Engineer: The target is a bacterial quercetin dioxygenase-like cupin family protein.

Target sequence: MEAHNYDWQSVPREQVNETFVRQLITGGGVMLARLELKVGCVVPVHSHHNEQVSTVLSGRIKFFLGERELILGPGETLVIPPHVSHGAEVLEDFVGFDIFNPPREDWINGSDAYLRK

Starting minibinder: NNPWPWMTEREVSDLMTELGFTLHLQERTGIMEPDDTRLARTVLRRLRRRQPVSEGDVARARRIVAKYERKFQAAGVIQ

Backbone model:
């Protein structure tokens, strides 16, 4: 097993829907996703077994998390434990990262229908 | 004290998340019927304040979430 380096410019860009572009780098235990989301992008409420860390580089995003509704801006980070339901809406054109442990297999194999319908 | 011994903490958190998201999309779109909007708001408020709700009201709130997920999807509000 050896270290691999990446340049985001060389990582394939996937247009998931009209407002949602992602690029994925997947290691053995962690997935790093770079996201470009347009204002008005809506992520429907869902859950997954993966722990998620979401961090904002630019823009603003609102998360729905049980009794909390949180708006995150640049430099802010949210940890979502496994199985916690969440939804989101992008309030200003967003660039950021999601980190998943373990990797999102539904994103790798394209079975993430809740984003595509 | 647990005002809803017939739900797990996860079930309560999930329902609050879904209702908050649904009502947020209602604010943007106006698609929801008024009676459905009122029930969703009442249930969400009671859950967030740890106040009692009936099993029947929760069941109706769950049906409202499912109903409007389909309508928001059909209207192109969600993918």
């Amino acid at each position: 097993m050896e270290a691999h380096n990446y340049d985001w410019q060389s990582v394939p860009r996937e247009q998931v829907n009209e407002t949602f572009v992602r690029q994925l780098i997947t290691g053995g235990g962690v997935m790093l996703a770079r996201l470009e989301l347009k204002v008005g992008c809506v992520v429907p409420v869902h859950s997954h077994h993966n722990e998620q860390v979401s961090t904002v580089l630019s823009g603003r995003i609102k998360f729905f998390l049980g009794e909390r509704e949180l708006i995150l801006g640049p430099g802010e980070t949210l940890v979502i434990p496994p199985h916690v339901s969440h939804g989101a809406e992008v309030l200003e054109d967003f660039v950021g990262f999601d980190i998943f442990n373990p990797p999102r297999e539904d994103w790798i194999n394209g079975s993430d229908a809740y984003l595509r319908k | 004290n647990n005002p809803w011994p017939w739900m797990t903490e996860r079930e309560v958190s999930d329902l609050m998340t879904e209702l908050g998201f649904t009502l947020h999309l209602q604010e943007r779109t106006g698609i929801m019927e008024p009676d459905d909007t009122r029930l969703a708001r009442t249930v969400l408020r009671r859950l967030r304040r740890r106040q009692p709700v009936s099993e029947g009201d929760v069941a109706r709130a769950r049906r409202i979430v499912a109903k409007y997920e389909r309508k928001f999807q059909a209207a192109g509000v969600i993918q």

Analyst: All structures and outcomes here are computed predictions, with no experimental confirmation.

Engineer: The first candidate changes binder methionine 16 to tyrosine, phenylalanine 21 to valine and arginine 48 to threonine. What happens?

Analyst: In helix 1, Met16 rests against target Gly66 and Glu67, and Phe21 covers target Val42, Pro44, Val45 and Phe64. From helix 2, Arg48 contacts target Glu67, hydrogen-bonds to Gly66's backbone and salt-bridges Glu69. Predicted binding is greatly reduced, with no reliable pose. Lost packing and charge pairing may both contribute.

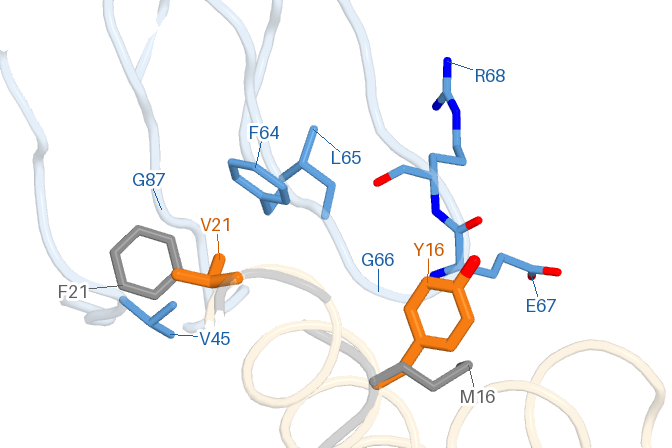
Phenylalanine 21 to valine and methionine 16 to tyrosine near target Val45, Phe64 and Glu67, with old side chains gray, new ones orange and target residues blue. Here and below, any dashes link polar atoms that lie close in one sampled model; a bond that most other predictions lack is treated as absent in the text.

Engineer: And aspartate 14 to asparagine, threonine 17 to tyrosine, glutamine 73 to aspartate and glutamine 79 to tryptophan?

Analyst: Asp14 hydrogen-bonds to target Ser85. Thr17 nestles among target Val45, Phe64, Ser85 and His86, hydrogen-bonding to Gly66's backbone. Helix 3's Gln73 grazes target Lys117, and terminal Gln79 meets target Asn17 and Lys117. This ranks far lower, without a dependable pose. Tyrosine may overfill threonine's space.

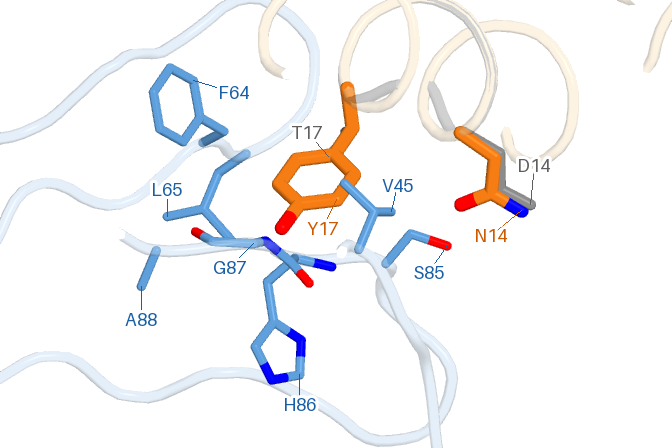
Threonine 17 to tyrosine and aspartate 14 to asparagine near target Phe64 and Ser85.

Engineer: What about arginine 10 to histidine, glutamate 18 to phenylalanine, glycine 20 to tyrosine and glutamine 73 to lysine?

Analyst: Arg10 touches target His83, and Glu18 target Val45. Gly20 brushes target Phe64 and Glu69, and Gln73 target Lys117. Predicted binding is sharply reduced and the placement is uncertain. The added rings might crowd helix 1's contact face.

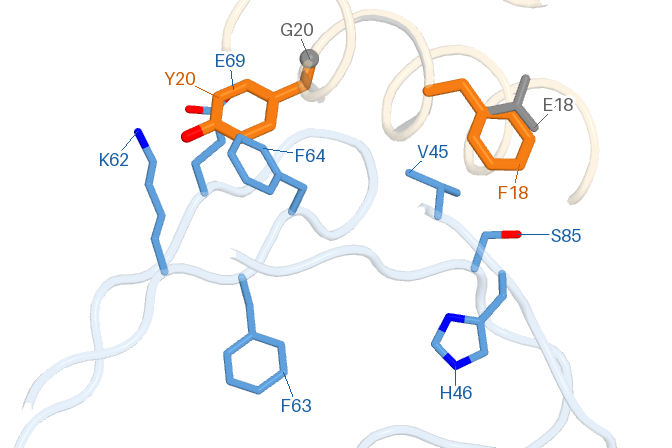
Glycine 20 to tyrosine and glutamate 18 to phenylalanine near target Val45, Phe64 and Glu69.

Engineer: Threonine 17 to glutamine, glycine 20 to methionine and arginine 48 to glycine?

Analyst: Thr17 and Arg48 both bond to the target's Gly66 backbone, while Gly20 skims target Phe64. The candidate ranks much lower, with no trustworthy pose. Disturbing both backbone bonds is a plausible cause.

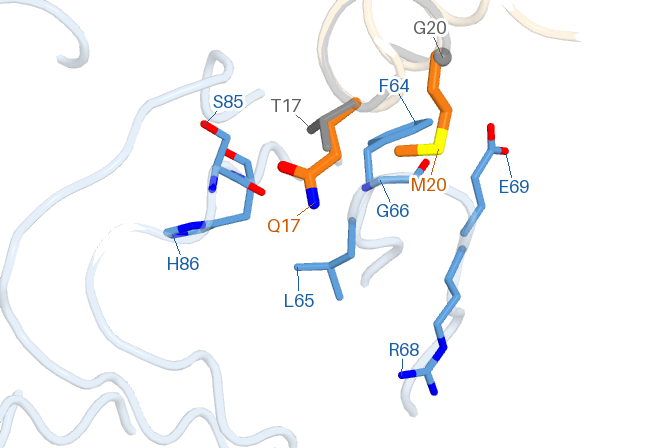
Threonine 17 to glutamine and glycine 20 to methionine near target Phe64 and Gly66.

Engineer: How does phenylalanine 21 to alanine fare alone?

Analyst: The ring lies on the target's hydrophobic patch of Val42, Pro44, Val45 and Phe64. Predicted binding is greatly reduced, and no convincing pose emerges. A methyl group probably cannot cover that surface, suggesting the ring is an anchor.

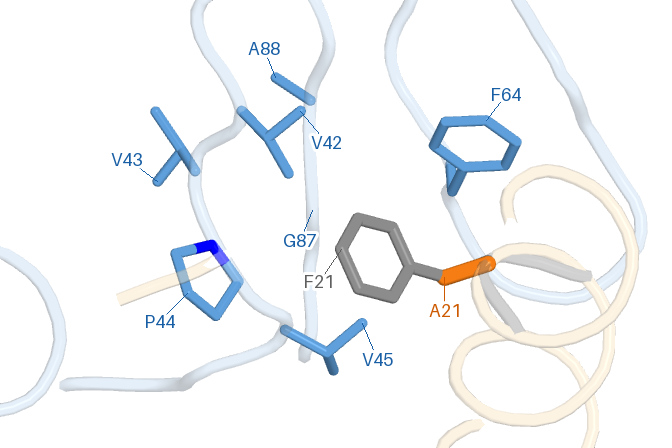
Phenylalanine 21 to alanine near target Val42, Pro44, Val45 and Phe64.

Engineer: And valine 77 to isoleucine?

Analyst: This binder loop residue only grazes target Val42. Predicted binding is essentially unchanged, so the starting design remains the current lead. Isoleucine's contact is just as faint, so its extra carbon apparently adds little.

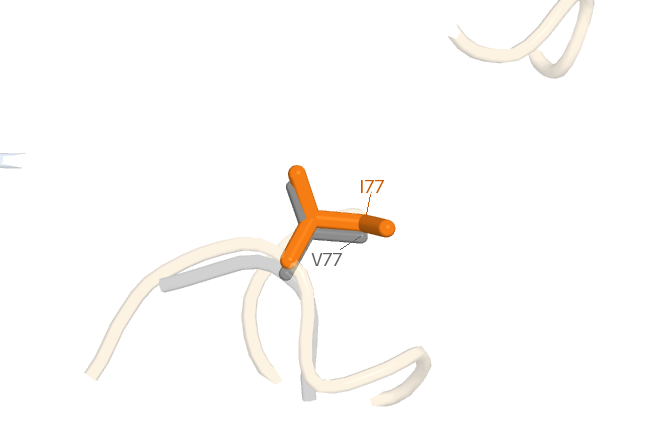
Valine 77 to isoleucine, with no target residue close enough to draw.

Engineer: Phenylalanine 21 to arginine, leucine 25 to proline and arginine 48 to glycine?

Analyst: Phe21 covers the hydrophobic patch, Leu25 brushes target Val42, and Arg48 pairs with target Glu69. This ranks far lower and has no reliable placement. Charge on a nonpolar surface, proline within a helix and a missing salt bridge could each hurt.

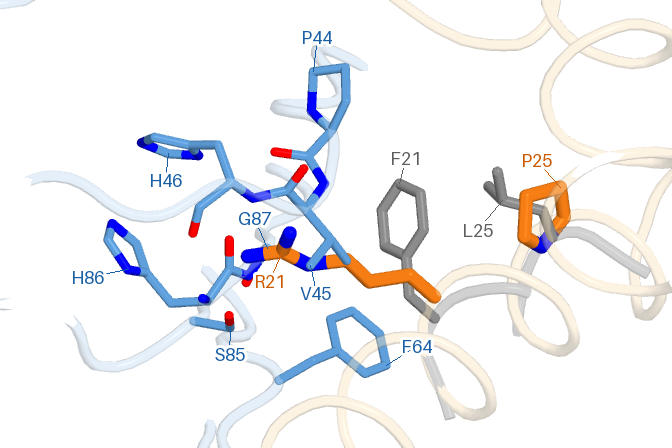
Phenylalanine 21 to arginine and leucine 25 to proline near target Pro44, Val45 and Phe64.

Engineer: What about serine 13 to asparagine, aspartate 14 to threonine and glycine 20 to alanine?

Analyst: Ser13 skims target Gly66, Asp14 bonds to target Ser85, and Gly20 brushes target Phe64 and Glu69. Predicted binding is improved, making this the current lead. Thr14 keeps the hydrogen bond and adds packing against Ser85. Asn13 lightly touches more surface, Ala20 stays marginal, and binder Arg48 gains a bond to target Glu67's backbone. Closer packing or alanine's helix preference may help, but no mutation is isolated.

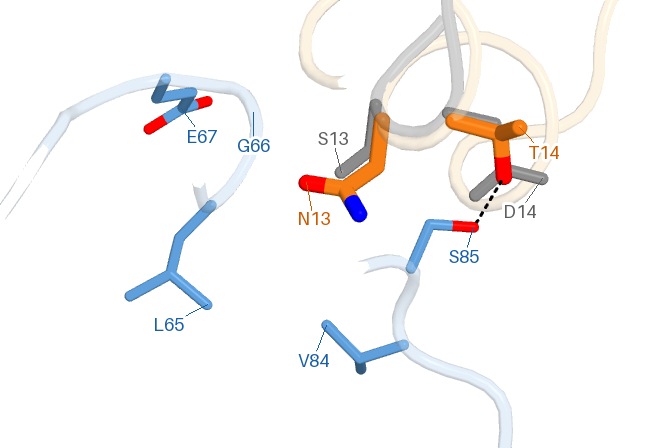
Serine 13 to asparagine and aspartate 14 to threonine near target Gly66 and Ser85.

Engineer: Phenylalanine 21 to tyrosine?

Analyst: Phe21 sits against target Val42, Pro44, Val45 and Phe64. The candidate ranks far below the current lead. Tyrosine touches the same residues, so contacts don't explain the drop. Its hydroxyl may be costly to bury there.

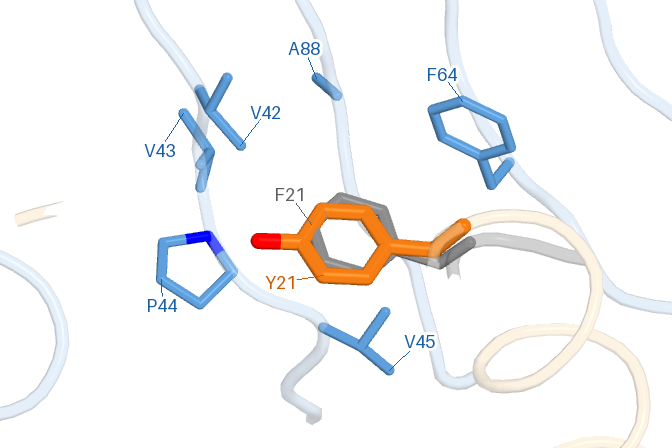
Phenylalanine 21 to tyrosine near target Val42, Pro44, Val45 and Phe64.

Engineer: Methionine 32 to tyrosine?

Analyst: Met32 lies in a binder loop without lasting target contact. This ranks higher and becomes the current lead. Tyr32 also lacks steady contact, but binder Arg28 gains a hydrogen bond to target Gly40's backbone, and Gln79 reaches target Arg116. The benefit is presumably indirect.

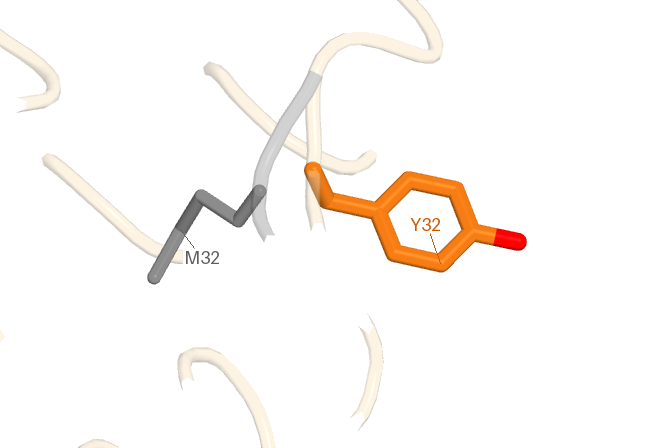
Methionine 32 to tyrosine, with no target residue in drawing range.

Engineer: And glutamate 9 to arginine?

Analyst: Glu9, in helix 1, has no persistent target partner. Predicted binding is about unchanged, and the mutation is not kept. Arginine finds no partner either, which may be why reversing the charge matters little.

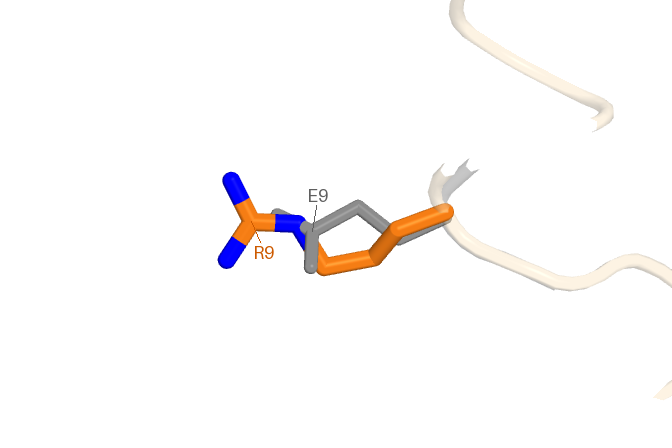
Glutamate 9 to arginine, with no target residue near enough to show.

Engineer: Phenylalanine 21 to isoleucine, glutamine 73 to arginine and glutamine 79 to lysine?

Analyst: Phe21 occupies the hydrophobic patch, Gln73 has no stable contact, and Gln79 lies against target Leu115, Arg116 and Lys117. Predicted binding is strongly reduced. The binder adopts another pose, with Ile21 on target Tyr6, Ser10 and Val11, and neither new positive residue engaged. Isoleucine may fit the original patch poorly.

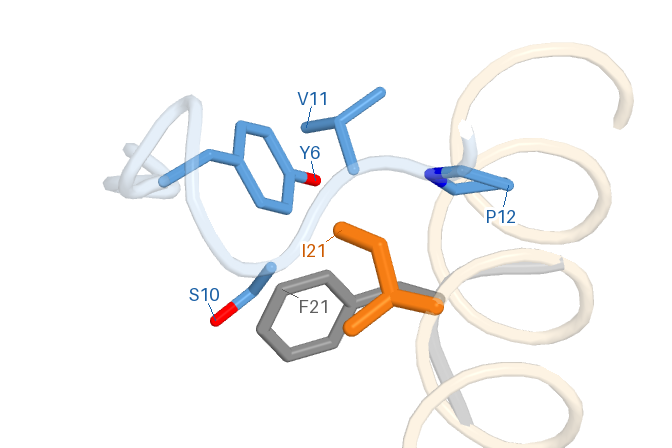
Phenylalanine 21 to isoleucine near target Tyr6, Ser10 and Val11, with the earlier binder overlaid on this candidate's pose.

Engineer: What does histidine 24 to asparagine do?

Analyst: His24, in helix 1, contacts target Phe64 and Glu89 and hydrogen-bonds to the latter. This ranks much lower, leaving no credible pose. The shorter amide probably cannot reproduce both the ring's packing and its bond.

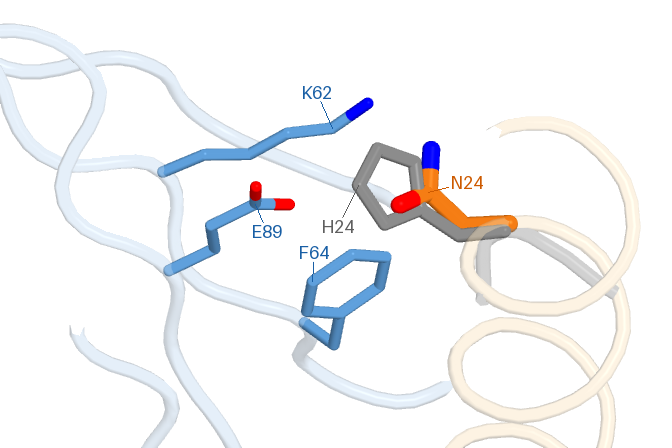
Histidine 24 to asparagine near target Lys62, Phe64 and Glu89.

Engineer: Asparagine 13 to arginine, threonine 17 to isoleucine, leucine 25 to valine and glutamine 79 to tyrosine?

Analyst: Asn13 skims the target around Gly66 and Ser85, Thr17 bonds to target Gly66, Leu25 lacks steady contact, and Gln79 meets target Leu115 through Lys117. Predicted binding is greatly reduced, with the placement unresolved. Isoleucine lacks threonine's hydroxyl, one possible cause among several.

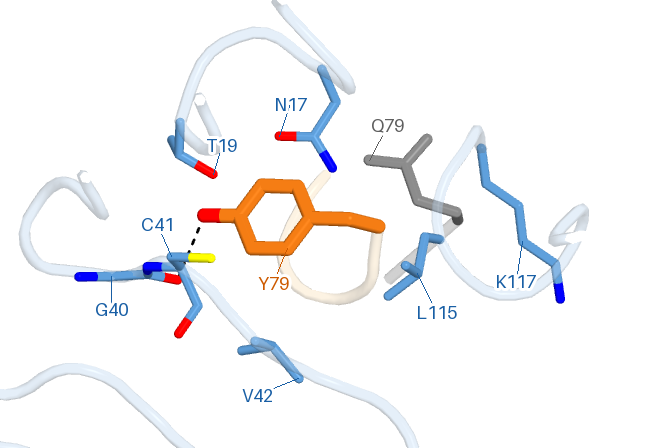
Glutamine 79 to tyrosine near target Asn17, Leu115 and Lys117.

Engineer: Glutamate 18 to alanine, alanine 20 to lysine and arginine 28 to glutamine?

Analyst: Glu18 rests on target Val45, Ala20 grazes target Phe64 and Glu69, and Arg28 bonds to target Gly40 and salt-bridges Glu89. This ranks far lower. Lys20 forms a salt bridge with target Glu69, but Ala18 scarcely reaches Val45 and Gln28 disengages. Binder Arg48 loses its backbone bonds, and Met16 leaves target Glu67. Lysine may compete with Arg48, and its new bridge apparently cannot offset the losses.

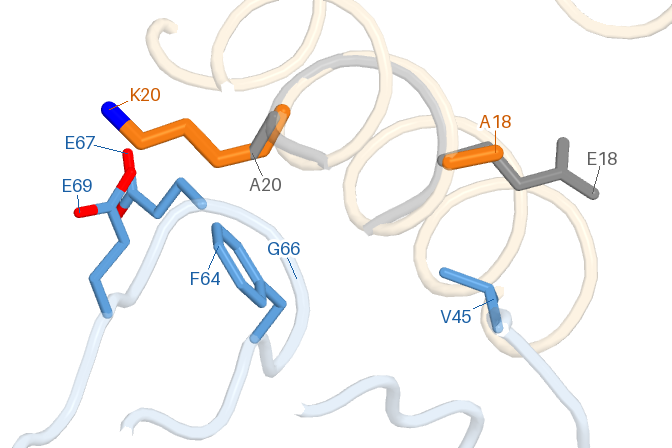
Alanine 20 to lysine and glutamate 18 to alanine near target Val45 and Glu69.

Engineer: Arginine 10 to histidine, threonine 14 to serine, threonine 17 to lysine and phenylalanine 21 to methionine?

Analyst: Arg10 meets target His83, Thr14 bonds to target Ser85, and Thr17 and Phe21 share target Val45 and Phe64. Predicted binding is heavily reduced, without a dependable pose. Long, flexible replacements at 17 and 21 likely spoil the central fit.

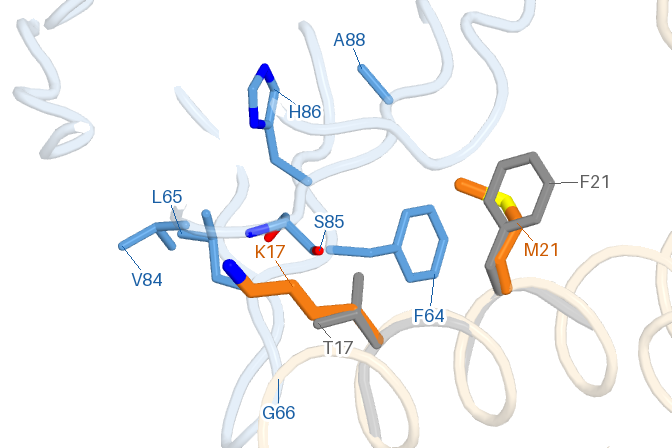
Phenylalanine 21 to methionine and threonine 17 to lysine near target Phe64, Gly66 and Ser85.

Engineer: Tryptophan 6 to phenylalanine, glutamate 9 to arginine, glutamate 18 to glutamine and valine 77 to isoleucine?

Analyst: Trp6 and Glu9 have no steady target partners, Glu18 touches target Val45, and Val77 brushes target Val42. This ranks higher and becomes the current lead. Contacts at these positions stay the same and don't explain the gain. Neutral glutamine may suit nonpolar Val45 better, though that mutation is not isolated.

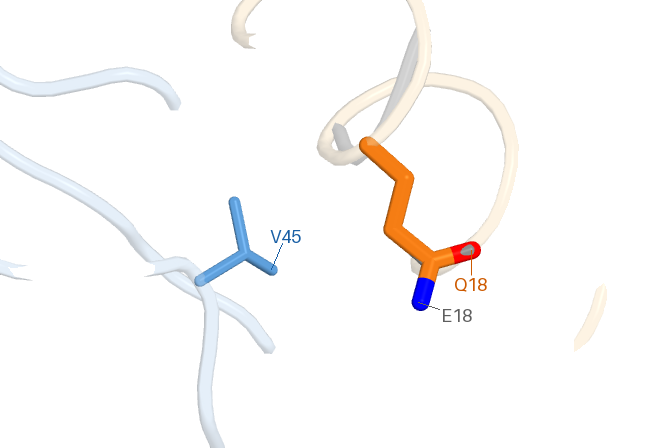
Glutamate 18 to glutamine beside target Val45.

Engineer: How about leucine 39 to phenylalanine?

Analyst: Leu39, in helix 2, makes no lasting target contact. Predicted binding is effectively unchanged, and the current lead stays. Phenylalanine makes none either, probably because the position lies outside the interface.

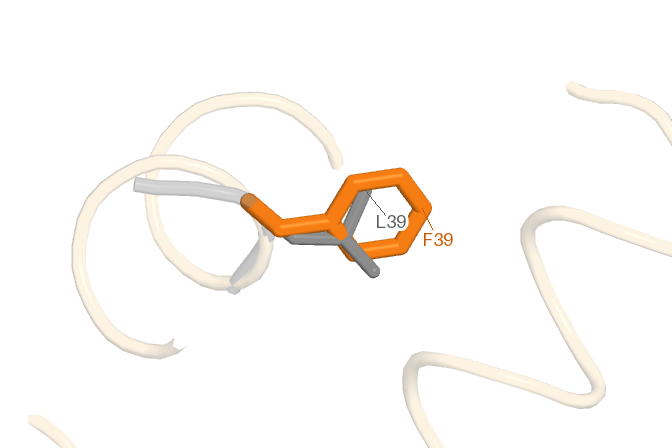
Leucine 39 to phenylalanine, with no target residue close enough to draw.

Engineer: Asparagine 13 to serine, arginine 28 to tyrosine, arginine 48 to proline and isoleucine 77 to valine?

Analyst: Asn13 and Ile77 touch the target lightly. Arg28 pairs with target Glu89, while Arg48 pairs with target Glu69 and bonds to the Gly66 and Glu67 backbone. The candidate ranks far lower, with no reliable pose. Removing the charge pairs probably hurts, and proline may distort helix 2.

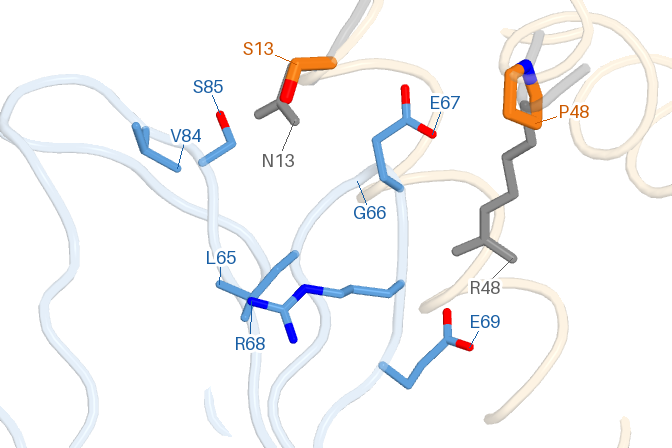
Arginine 48 to proline and asparagine 13 to serine near target Gly66, Glu67 and Glu69.

Engineer: Which design is best overall?

Analyst: The current lead, carrying Phe6, Arg9, Asn13, Thr14, Gln18, Ala20, Tyr32 and Ile77. It ranks far higher than the start, with a confidently predicted interface.

Final sequence: NNPWPFMTRREVNTLMTQLAFTLHLQERTGIYEPDDTRLARTVLRRLRRRQPVSEGDVARARRIVAKYERKFQAAGIIQ

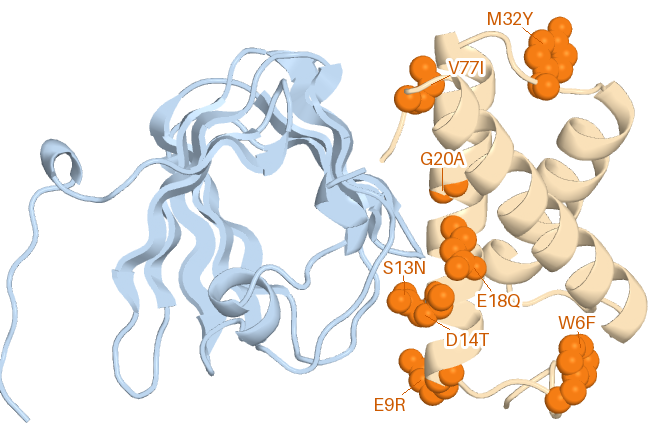
The final complex, with the target pale blue, the binder pale orange and side chains that differ from the start as orange spheres.

Engineer: What does this target want from a binder?

Analyst: The predictions favor a helix presenting Phe21 to the target's hydrophobic patch around Val42, Pro44, Val45 and Phe64, and His24 to target Phe64 and Glu89. Single mutations support both choices.

Contacts and combined mutations suggest the rest: compact, hydroxyl-bearing threonines at binder positions 14 and 17 for target Ser85 and Gly66's backbone, and arginines at 28 and 48 for target Glu89 and Glu69. A small residue at binder position 20 and neutral glutamine at 18 also fit.

The predictions disfavor shrinking the binder's Phe21, adding a hydroxyl to it, or replacing His24 with asparagine. Less directly, they argue against bulk at 17 or 20, proline in the helices, and giving up either salt-bridging arginine.